# Shaping a minibinder against a RelE/ParE family toxin

The target is a RelE/ParE family toxin from a type II toxin-antitoxin system of a Planctomycetaceae bacterium. Its site spans helices, strands and loops rich in arginine and histidine. All structures and binding outcomes here are computed predictions, not measurements.

Target sequence: MNVEFHHEATAEVRAAVAFYEAEQVGVGRDLWDEIQATLQRTELNPDGPERVRPKLHRASVRRFPYSVIYGIRGDALWVVAVAHHSRREGYWQSRV

Starting binder, 86 residues: SNEFLELYEAGKLSREEIERKIDKTKREIKTVKISIAGDEKSLKEAKEAEDGDEKKIKKLEDYLKEYKVDLKELKKKLKELKAVLA

Co-folded model of the target and the binder:
Amino acid sequence: MNVEFHHEATAEVRAAVAFYEAEQVGVGRDLWDEIQATLQRTELNPDGPERVRPKLHRASVRRFPYSVIYGIRGDALWVVAVAHHSRREGYWQSRV
Amino acid sequence: SNEFLELYEAGKLSREEIERKIDKTKREIKTVKISIAGDEKSLKEAKEAEDGDEKKIKKLEDYLKEYKVDLKELKKKLKELKAVLA
Repeated sequence: MNVEFHHEATAEVRAAVAFYEAEQVGVGRDLWDEIQATLQRTELNPDGPERVRPKLHRASVRRFPYSVIYGIRGDALWVVAVAHHSRREGYWQSRV
Repeated sequence: SNEFLELYEAGKLSREEIERKIDKTKREIKTVKISIAGDEKSLKEAKEAEDGDEKKIKKLEDYLKEYKVDLKELKKKLKELKAVLA
């Protein structure tokens, strides 16, 4: 299954990784690795994570205060957002 | 039992690999502590809000529970890794 990102989700990942790497060398890479692990688990079981809309789910990123908001678009896992826990619930709704 | 010690004695982990695991585990502990502090702040704010979001409160409580379990396991891992090099 291919993984595709909404462009604003890509921007969220880039900003989060840059922020953590600036806090401490290696932590941005740790965040990236945990995001990839989350996507891999989700690809194996795309209906398992909590449903937040009829066609969207939320999967938590281990150890970091982020969740991946995703759905299925065609044969792809479509990542709508990489959402910090402090953001207002559903702020990503305009992306779908 | 210390599975890292067993692997080290079997020649399946080097001292350098153990040292890298120690450094990574220390970073993970720091990250989880920061995540706990941040989500505790968010939880307090959500509970104090006029239109309290019960779903968000529940989710934050679940995250905090998971972090605390993970923190305990990471501290145990760090202790075991350090014991290999003692």

The binder meets this site with its second and third helices. Both touch the target loop running from Arg62 to Pro65, as well as target His85, while helix 2 also reaches target Gln24 and Asp30. Each trial mutates the best design so far, called the reference, and is compared with it.

## The His85 loop and neighbouring strands

The first trial puts glutamate in place of binder Asp39 and methionine in place of Glu66. Predicted affinity decreases sharply. In the reference, Asp39 on helix 2 hydrogen-bonds to target His85, while Glu66 on helix 3 has no lasting partner. The variant cannot be placed reliably on the target, so its contacts are unknown and neither mutation can be singled out.

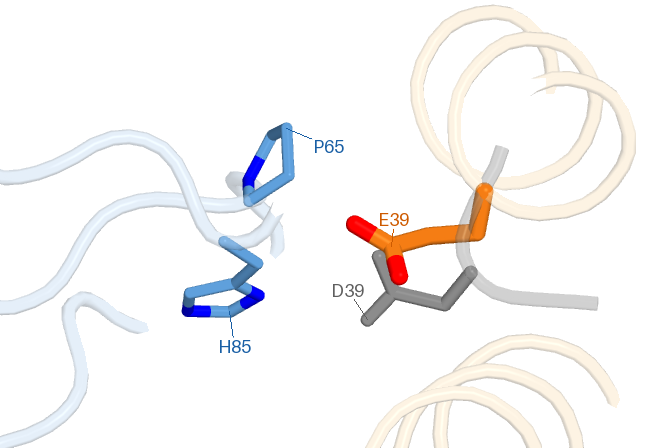
Glutamate (orange) in place of binder Asp39 (gray), with target Pro65 and His85 in blue. Here and below, any dashes link polar atoms that lie close in one sampled model; the text goes by what most predictions agree on, which may be fewer bonds.

Lysine in place of binder Asp23, together with glutamine in place of Lys59, gives a large predicted gain, and this design becomes the reference. Position 23 holds no steady contact either way. On helix 3, Lys59 pairs with target Glu50 but sits near the equally positive Arg58, whereas glutamine only grazes both. Binder Lys56 also gains hydrogen bonds to the backbone of target His85 and Arg87. Relief of repulsion is a plausible cause, though the charge reversal at 23 may contribute.

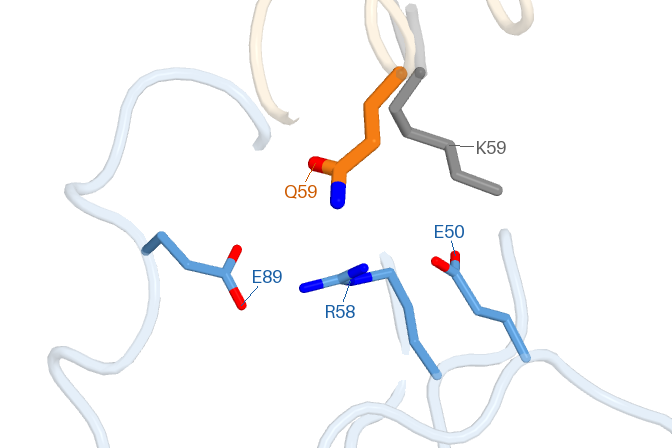
Glutamine in place of binder Lys59, with target Glu50, Arg58 and Glu89.

## Around Arg63 and Phe64

With glutamine in place of binder Gly38 and aspartate in place of Leu74, the modelled interface improves, and both mutations are kept. Gln38 brushes target Tyr20, Pro65 and His84. At position 74 on helix 3, simple packing against target Arg63 gives way to a salt bridge, while binder Asp70 loses its own bridge to that arginine. An acid seems well suited to this positive loop, but its effect is not isolated.

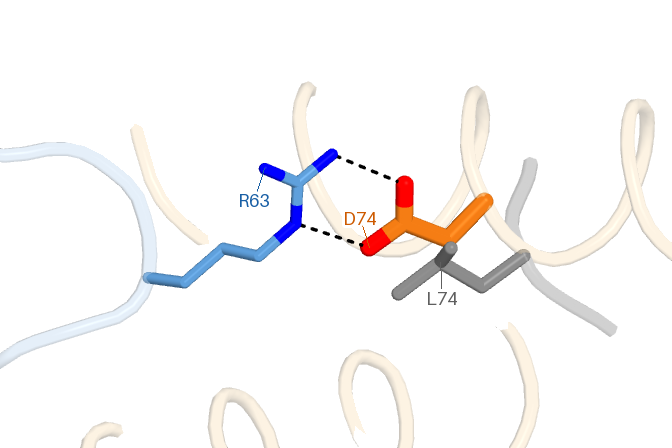
Aspartate in place of binder Leu74, with target Arg63.

Next come isoleucine in place of binder Thr31 and alanine in place of Asp70. The result is a poorer predicted binder. Isoleucine keeps the packing on target Arg63 and Phe64 and adds Val27. Alanine, however, cannot reproduce the aspartate's salt bridge to target Arg62 or its hydrogen bond to the Arg63 backbone. Those polar losses may outweigh the added hydrophobic contact.

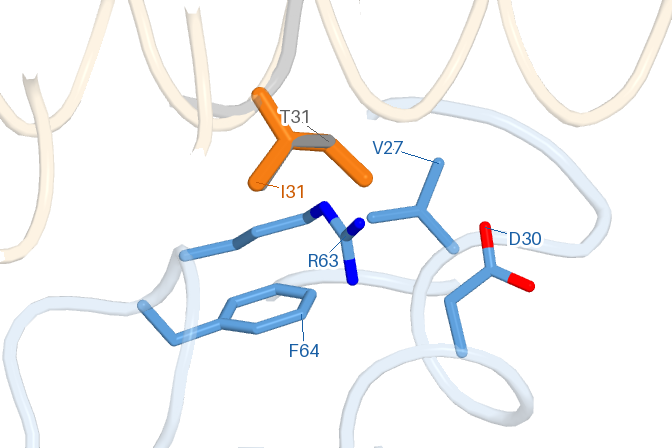
Isoleucine in place of binder Thr31, with target Val27, Asp30, Arg63 and Phe64.

## The strand surface at Arg58 and Ser67

Alanine in place of binder Tyr63 increases predicted affinity and is carried forward. The tyrosine, on helix 3, hydrogen-bonds to target Arg58 and Ser67 and rests against Arg58 and His85. Alanine scarcely reaches His85, and binder Lys56 picks up packing on target Glu89. The contacts alone do not explain the gain. Perhaps the bulky ring crowds this surface at a cost greater than its bonds repay.

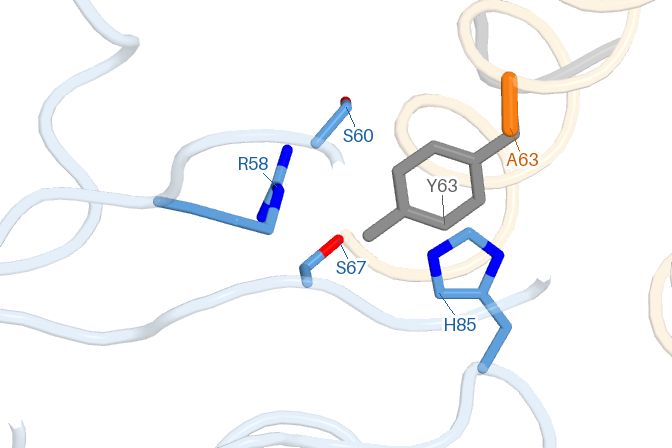
Alanine in place of binder Tyr63, with target Arg58, Ser60, Ser67 and His85.

## Across the Arg63 and His85 loops

Proline in place of binder Glu28 and alanine in place of Lys58 bring a predicted loss. Two salt bridges disappear with these side chains, from Glu28 to target Arg63 and from Lys58 to target Glu50, and binder Lys24 also loses its bridge to target Asp30. Proline lacks the backbone amide hydrogen that a helix uses, so it may disturb helix 2 as well.

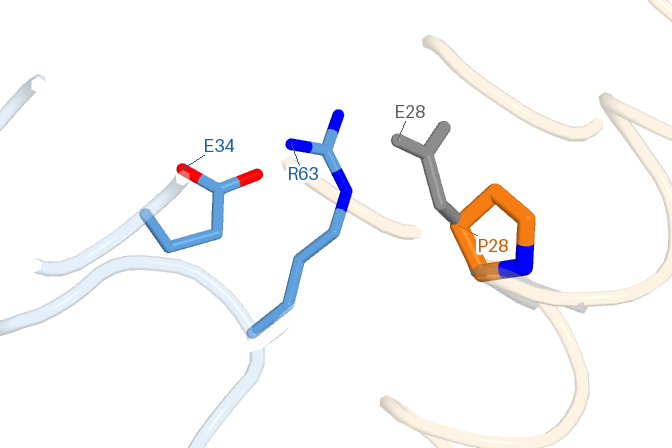
Proline in place of binder Glu28, with target Glu34 and Arg63.

The following trial places leucine at binder Glu66 and asparagine at Asp74, and the modelled interface deteriorates. In the current reference Glu66 hydrogen-bonds to target Ser60, which a leucine side chain cannot do. Asparagine has the shape of aspartate without the charge, and the bridge to target Arg63 fades to a glancing contact. Binder Asp70 regains its bridge to Arg63, apparently without making up the difference.

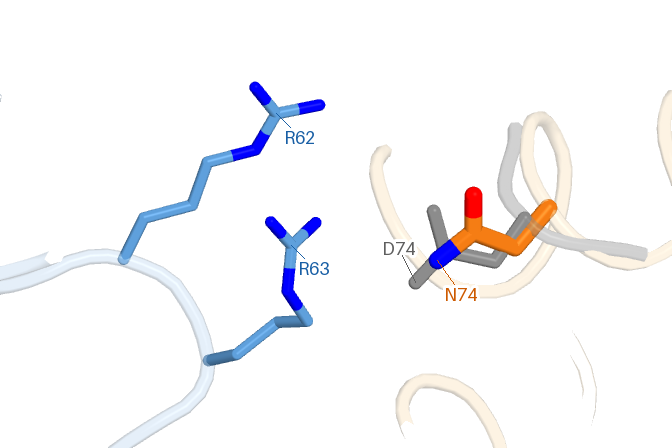
Asparagine in place of binder Asp74, with target Arg62 and Arg63.

Phenylalanine in place of binder Asp39 makes a much poorer predicted binder. The ring lies against target Pro65 and His85, but the hydrogen bond to His85 is gone, as is the bond from binder Lys56 to the backbone of target Arg87. This single mutation suggests that the position needs a short polar side chain, which would also fit the earlier result with the longer glutamate.

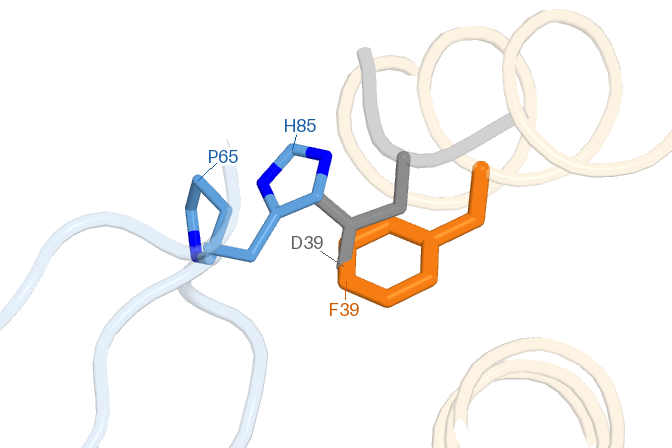
Phenylalanine in place of binder Asp39, with target Pro65 and His85.

Glutamate in place of binder Tyr67 leaves predicted affinity about the same, so the reference stands. The tyrosine, on helix 3, leans on target Arg63 and Phe64 and hydrogen-bonds to the Phe64 backbone, while glutamate makes only faint contacts. Elsewhere, binder Lys55 gains a salt bridge to target Glu89 and a hydrogen bond to the Val52 backbone, which may compensate.

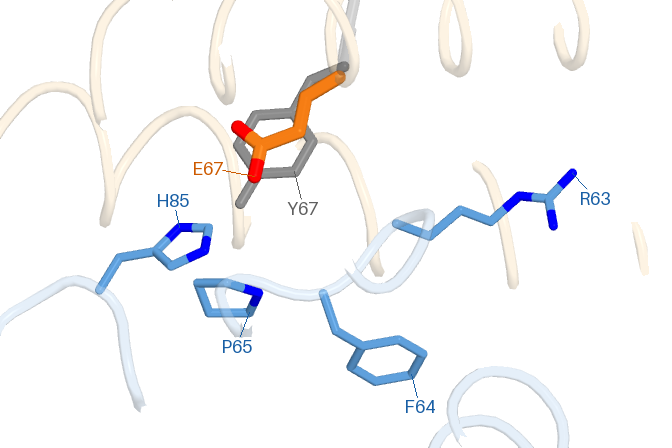
Glutamate in place of binder Tyr67, with target Arg63, Phe64, Pro65 and His85.

With glutamate in place of both Asp62 and Asp74 on the binder, predicted affinity decreases. Position 62 no longer sits close to the like charge of target Glu50, and position 74 still bridges to Arg63, so the direct contacts do not account for the loss. The longer side chains may shift their neighbours: binder Glu66 loses its bond to target Ser60, and binder Asp70 its packing on Arg63.

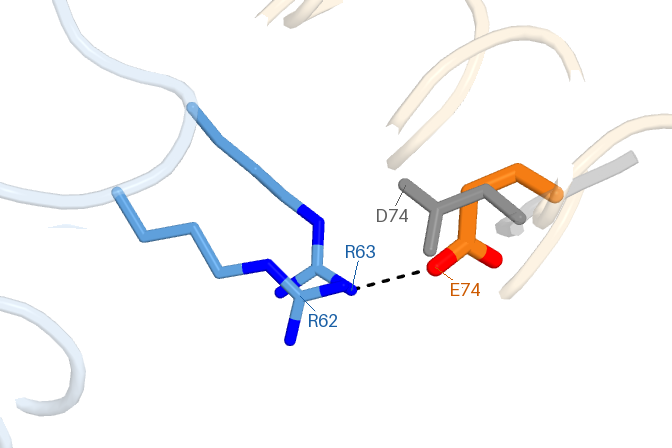
Glutamate in place of binder Asp74, with target Arg62 and Arg63.

## From the Asp30 helix to Arg63

Lysine in place of binder Arg27 produces a predicted loss. This helix 2 arginine lies along target Gln24, Gly26 and Val27 and forms a salt bridge with Asp30. Lysine keeps the bridge but packs only against Val27. Charge alone therefore seems insufficient, and the broad, flat guanidinium group probably covers this surface better.

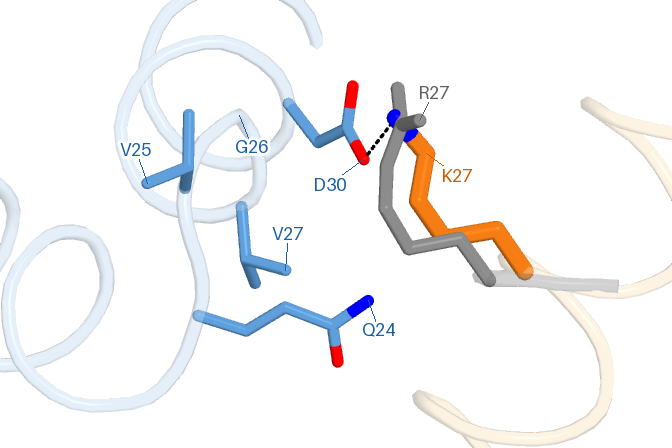
Lysine in place of binder Arg27, with target Gln24, Gly26, Val27 and Asp30.

Arginine in place of binder Glu28 is tried alongside phenylalanine in place of Asp70. The modelled interface deteriorates severely. In the reference, these acids pair with target Arg63 and Arg62, respectively. No dependable binding arrangement emerges for the variant, but removing both acids and adding a positive charge beside two arginines is a likely cause.

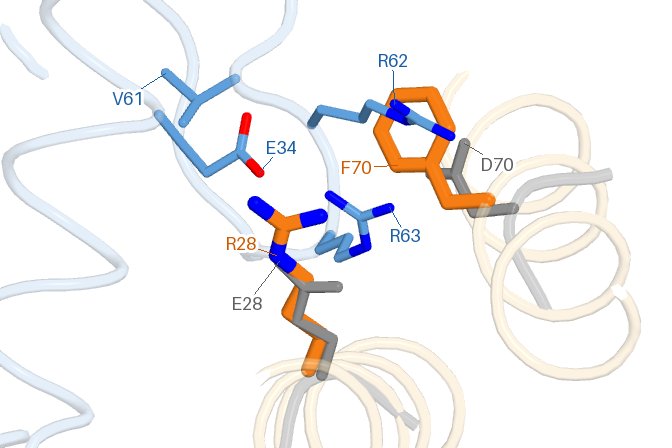
Arginine in place of binder Glu28 and phenylalanine in place of Asp70, overlaid on the reference pose, with target Glu34, Val61, Arg62 and Arg63.

Tyrosine in place of binder Glu28, with serine in place of Lys56, makes no clear difference to predicted affinity, and neither is adopted. Tyrosine gives up the bridge to target Arg63, but packs against Asp30 and Arg63 and hydrogen-bonds to Glu34, where glutamate faces a like charge. Serine loses the lysine's bonds to the backbone of target His85 and Arg87. The gains and losses may roughly cancel.

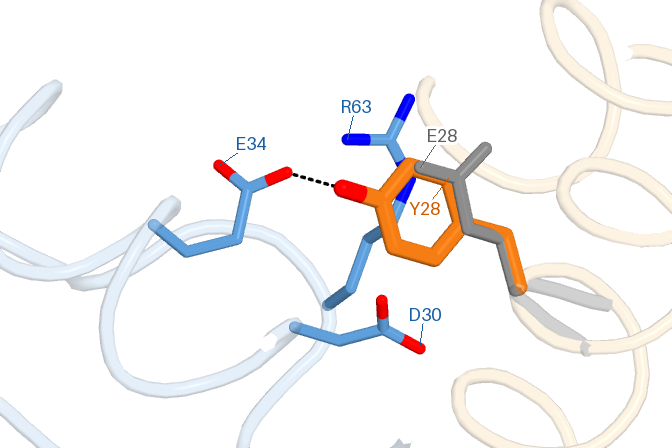
Tyrosine in place of binder Glu28, with target Asp30, Glu34 and Arg63.

When tryptophan stands in place of binder Arg27, the predicted loss is large. The ring contacts only target Gln24, giving up Gly26, Val27 and the salt bridge to Asp30, and binder Lys30 loses its hydrogen bond to Gln24. Since lysine keeps the charge and costs less, both the charge and the shape of arginine appear to count.

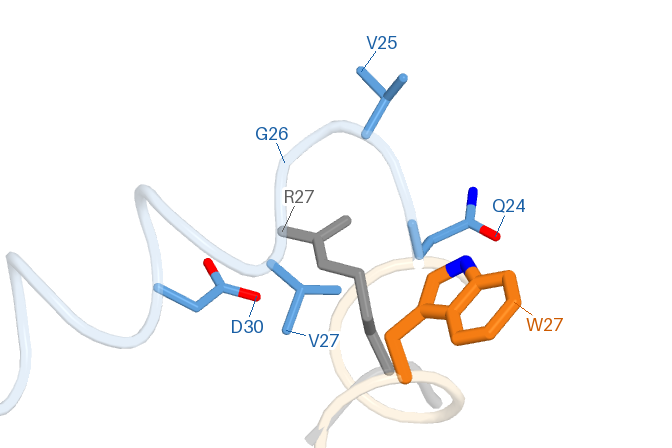
Tryptophan in place of binder Arg27, with target Gln24, Gly26, Val27 and Asp30.

## The loops facing helix 3

Tryptophan in place of binder Tyr67 and valine in place of Asp70 decrease predicted affinity steeply. Tryptophan sits against target Phe64, Pro65 and His85 but lacks the tyrosine's Arg63 contact and backbone hydrogen bond. Valine touches target Arg63 but cannot pair with Arg62. The earlier tolerance of glutamate at 67 points toward the missing Asp70, although the larger ring could also be responsible.

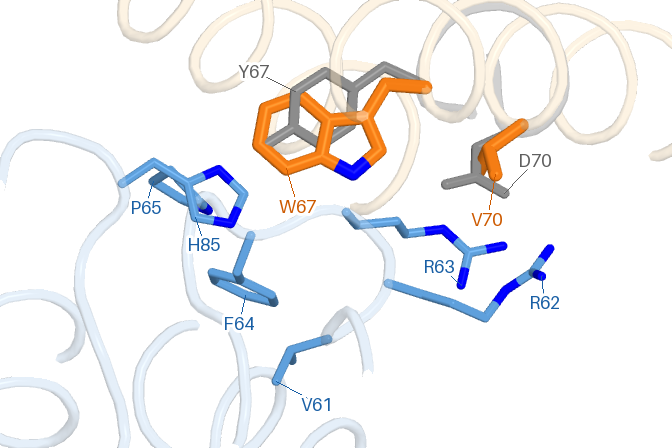
Tryptophan in place of binder Tyr67 and valine in place of Asp70, with target Val61 through Pro65 and His85.

Glycine in place of binder Lys56 yields a comparable predicted binder, and the reference is retained. The hydrogen bonds to the backbone of target His85 and Arg87 vanish, leaving a marginal contact with Glu89. As the serine variant also suggests, these bonds may be worth little, perhaps because water can satisfy the same groups.

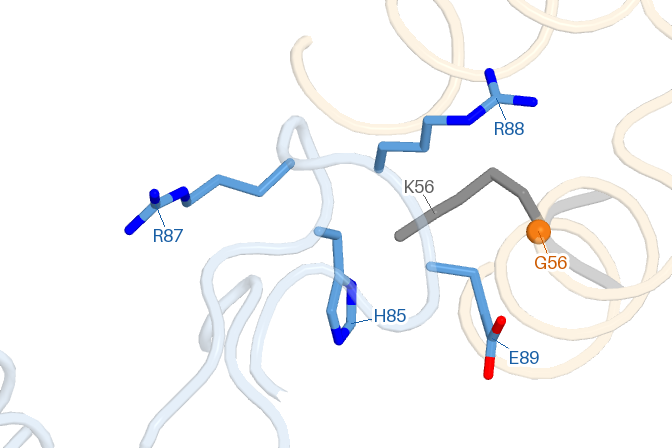
Glycine in place of binder Lys56, with target His85, Arg87, Arg88 and Glu89.

## The interface as a whole

The best design carries Lys23, Gln38, Gln59, Ala63 and Asp74. It is a far better predicted binder than the starting design, and its interface is modelled with confidence.

Final binder: SNEFLELYEAGKLSREEIERKIKKTKREIKTVKISIAQDEKSLKEAKEAEDGDEKKIKQLEDALKEYKVDLKEDKKKLKELKAVLA

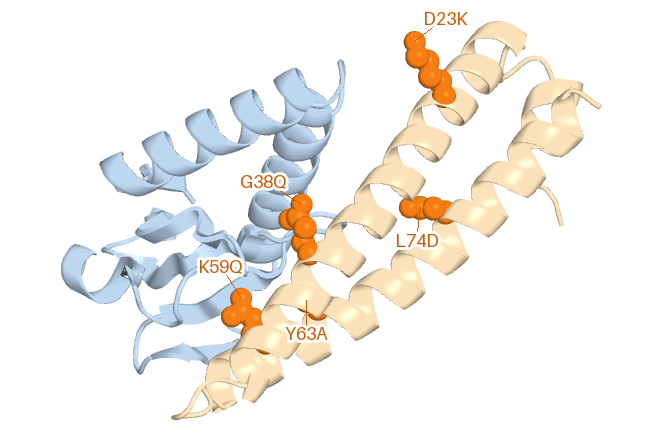
The final complex, with the target pale blue, the binder pale orange and side chains that differ from the start as orange spheres.

The predictions most clearly favor three binder residues, each tested alone. Arg27 offers charge to target Asp30 and a broad surface to its neighbours, and the short, polar Asp39 hydrogen-bonds to target His85. At binder position 63, facing the target's strands, a small alanine is preferred to tyrosine.

They also favor acids facing target Arg62 and Arg63, especially aspartates at binder positions 70 and 74, and a neutral residue at 59 beside target Arg58, though this evidence comes from paired mutations. Binder positions 56 and 67 allow some change despite their contacts, and position 28 appears to accept tyrosine as well as glutamate.

The modelled results argue against a bulky ring at binder position 27 or 39 and, less directly, against proline within helix 2 or added positive charge beside the target's arginine pair. Even a swap that preserves a salt bridge can lower predicted affinity when the surrounding fit changes.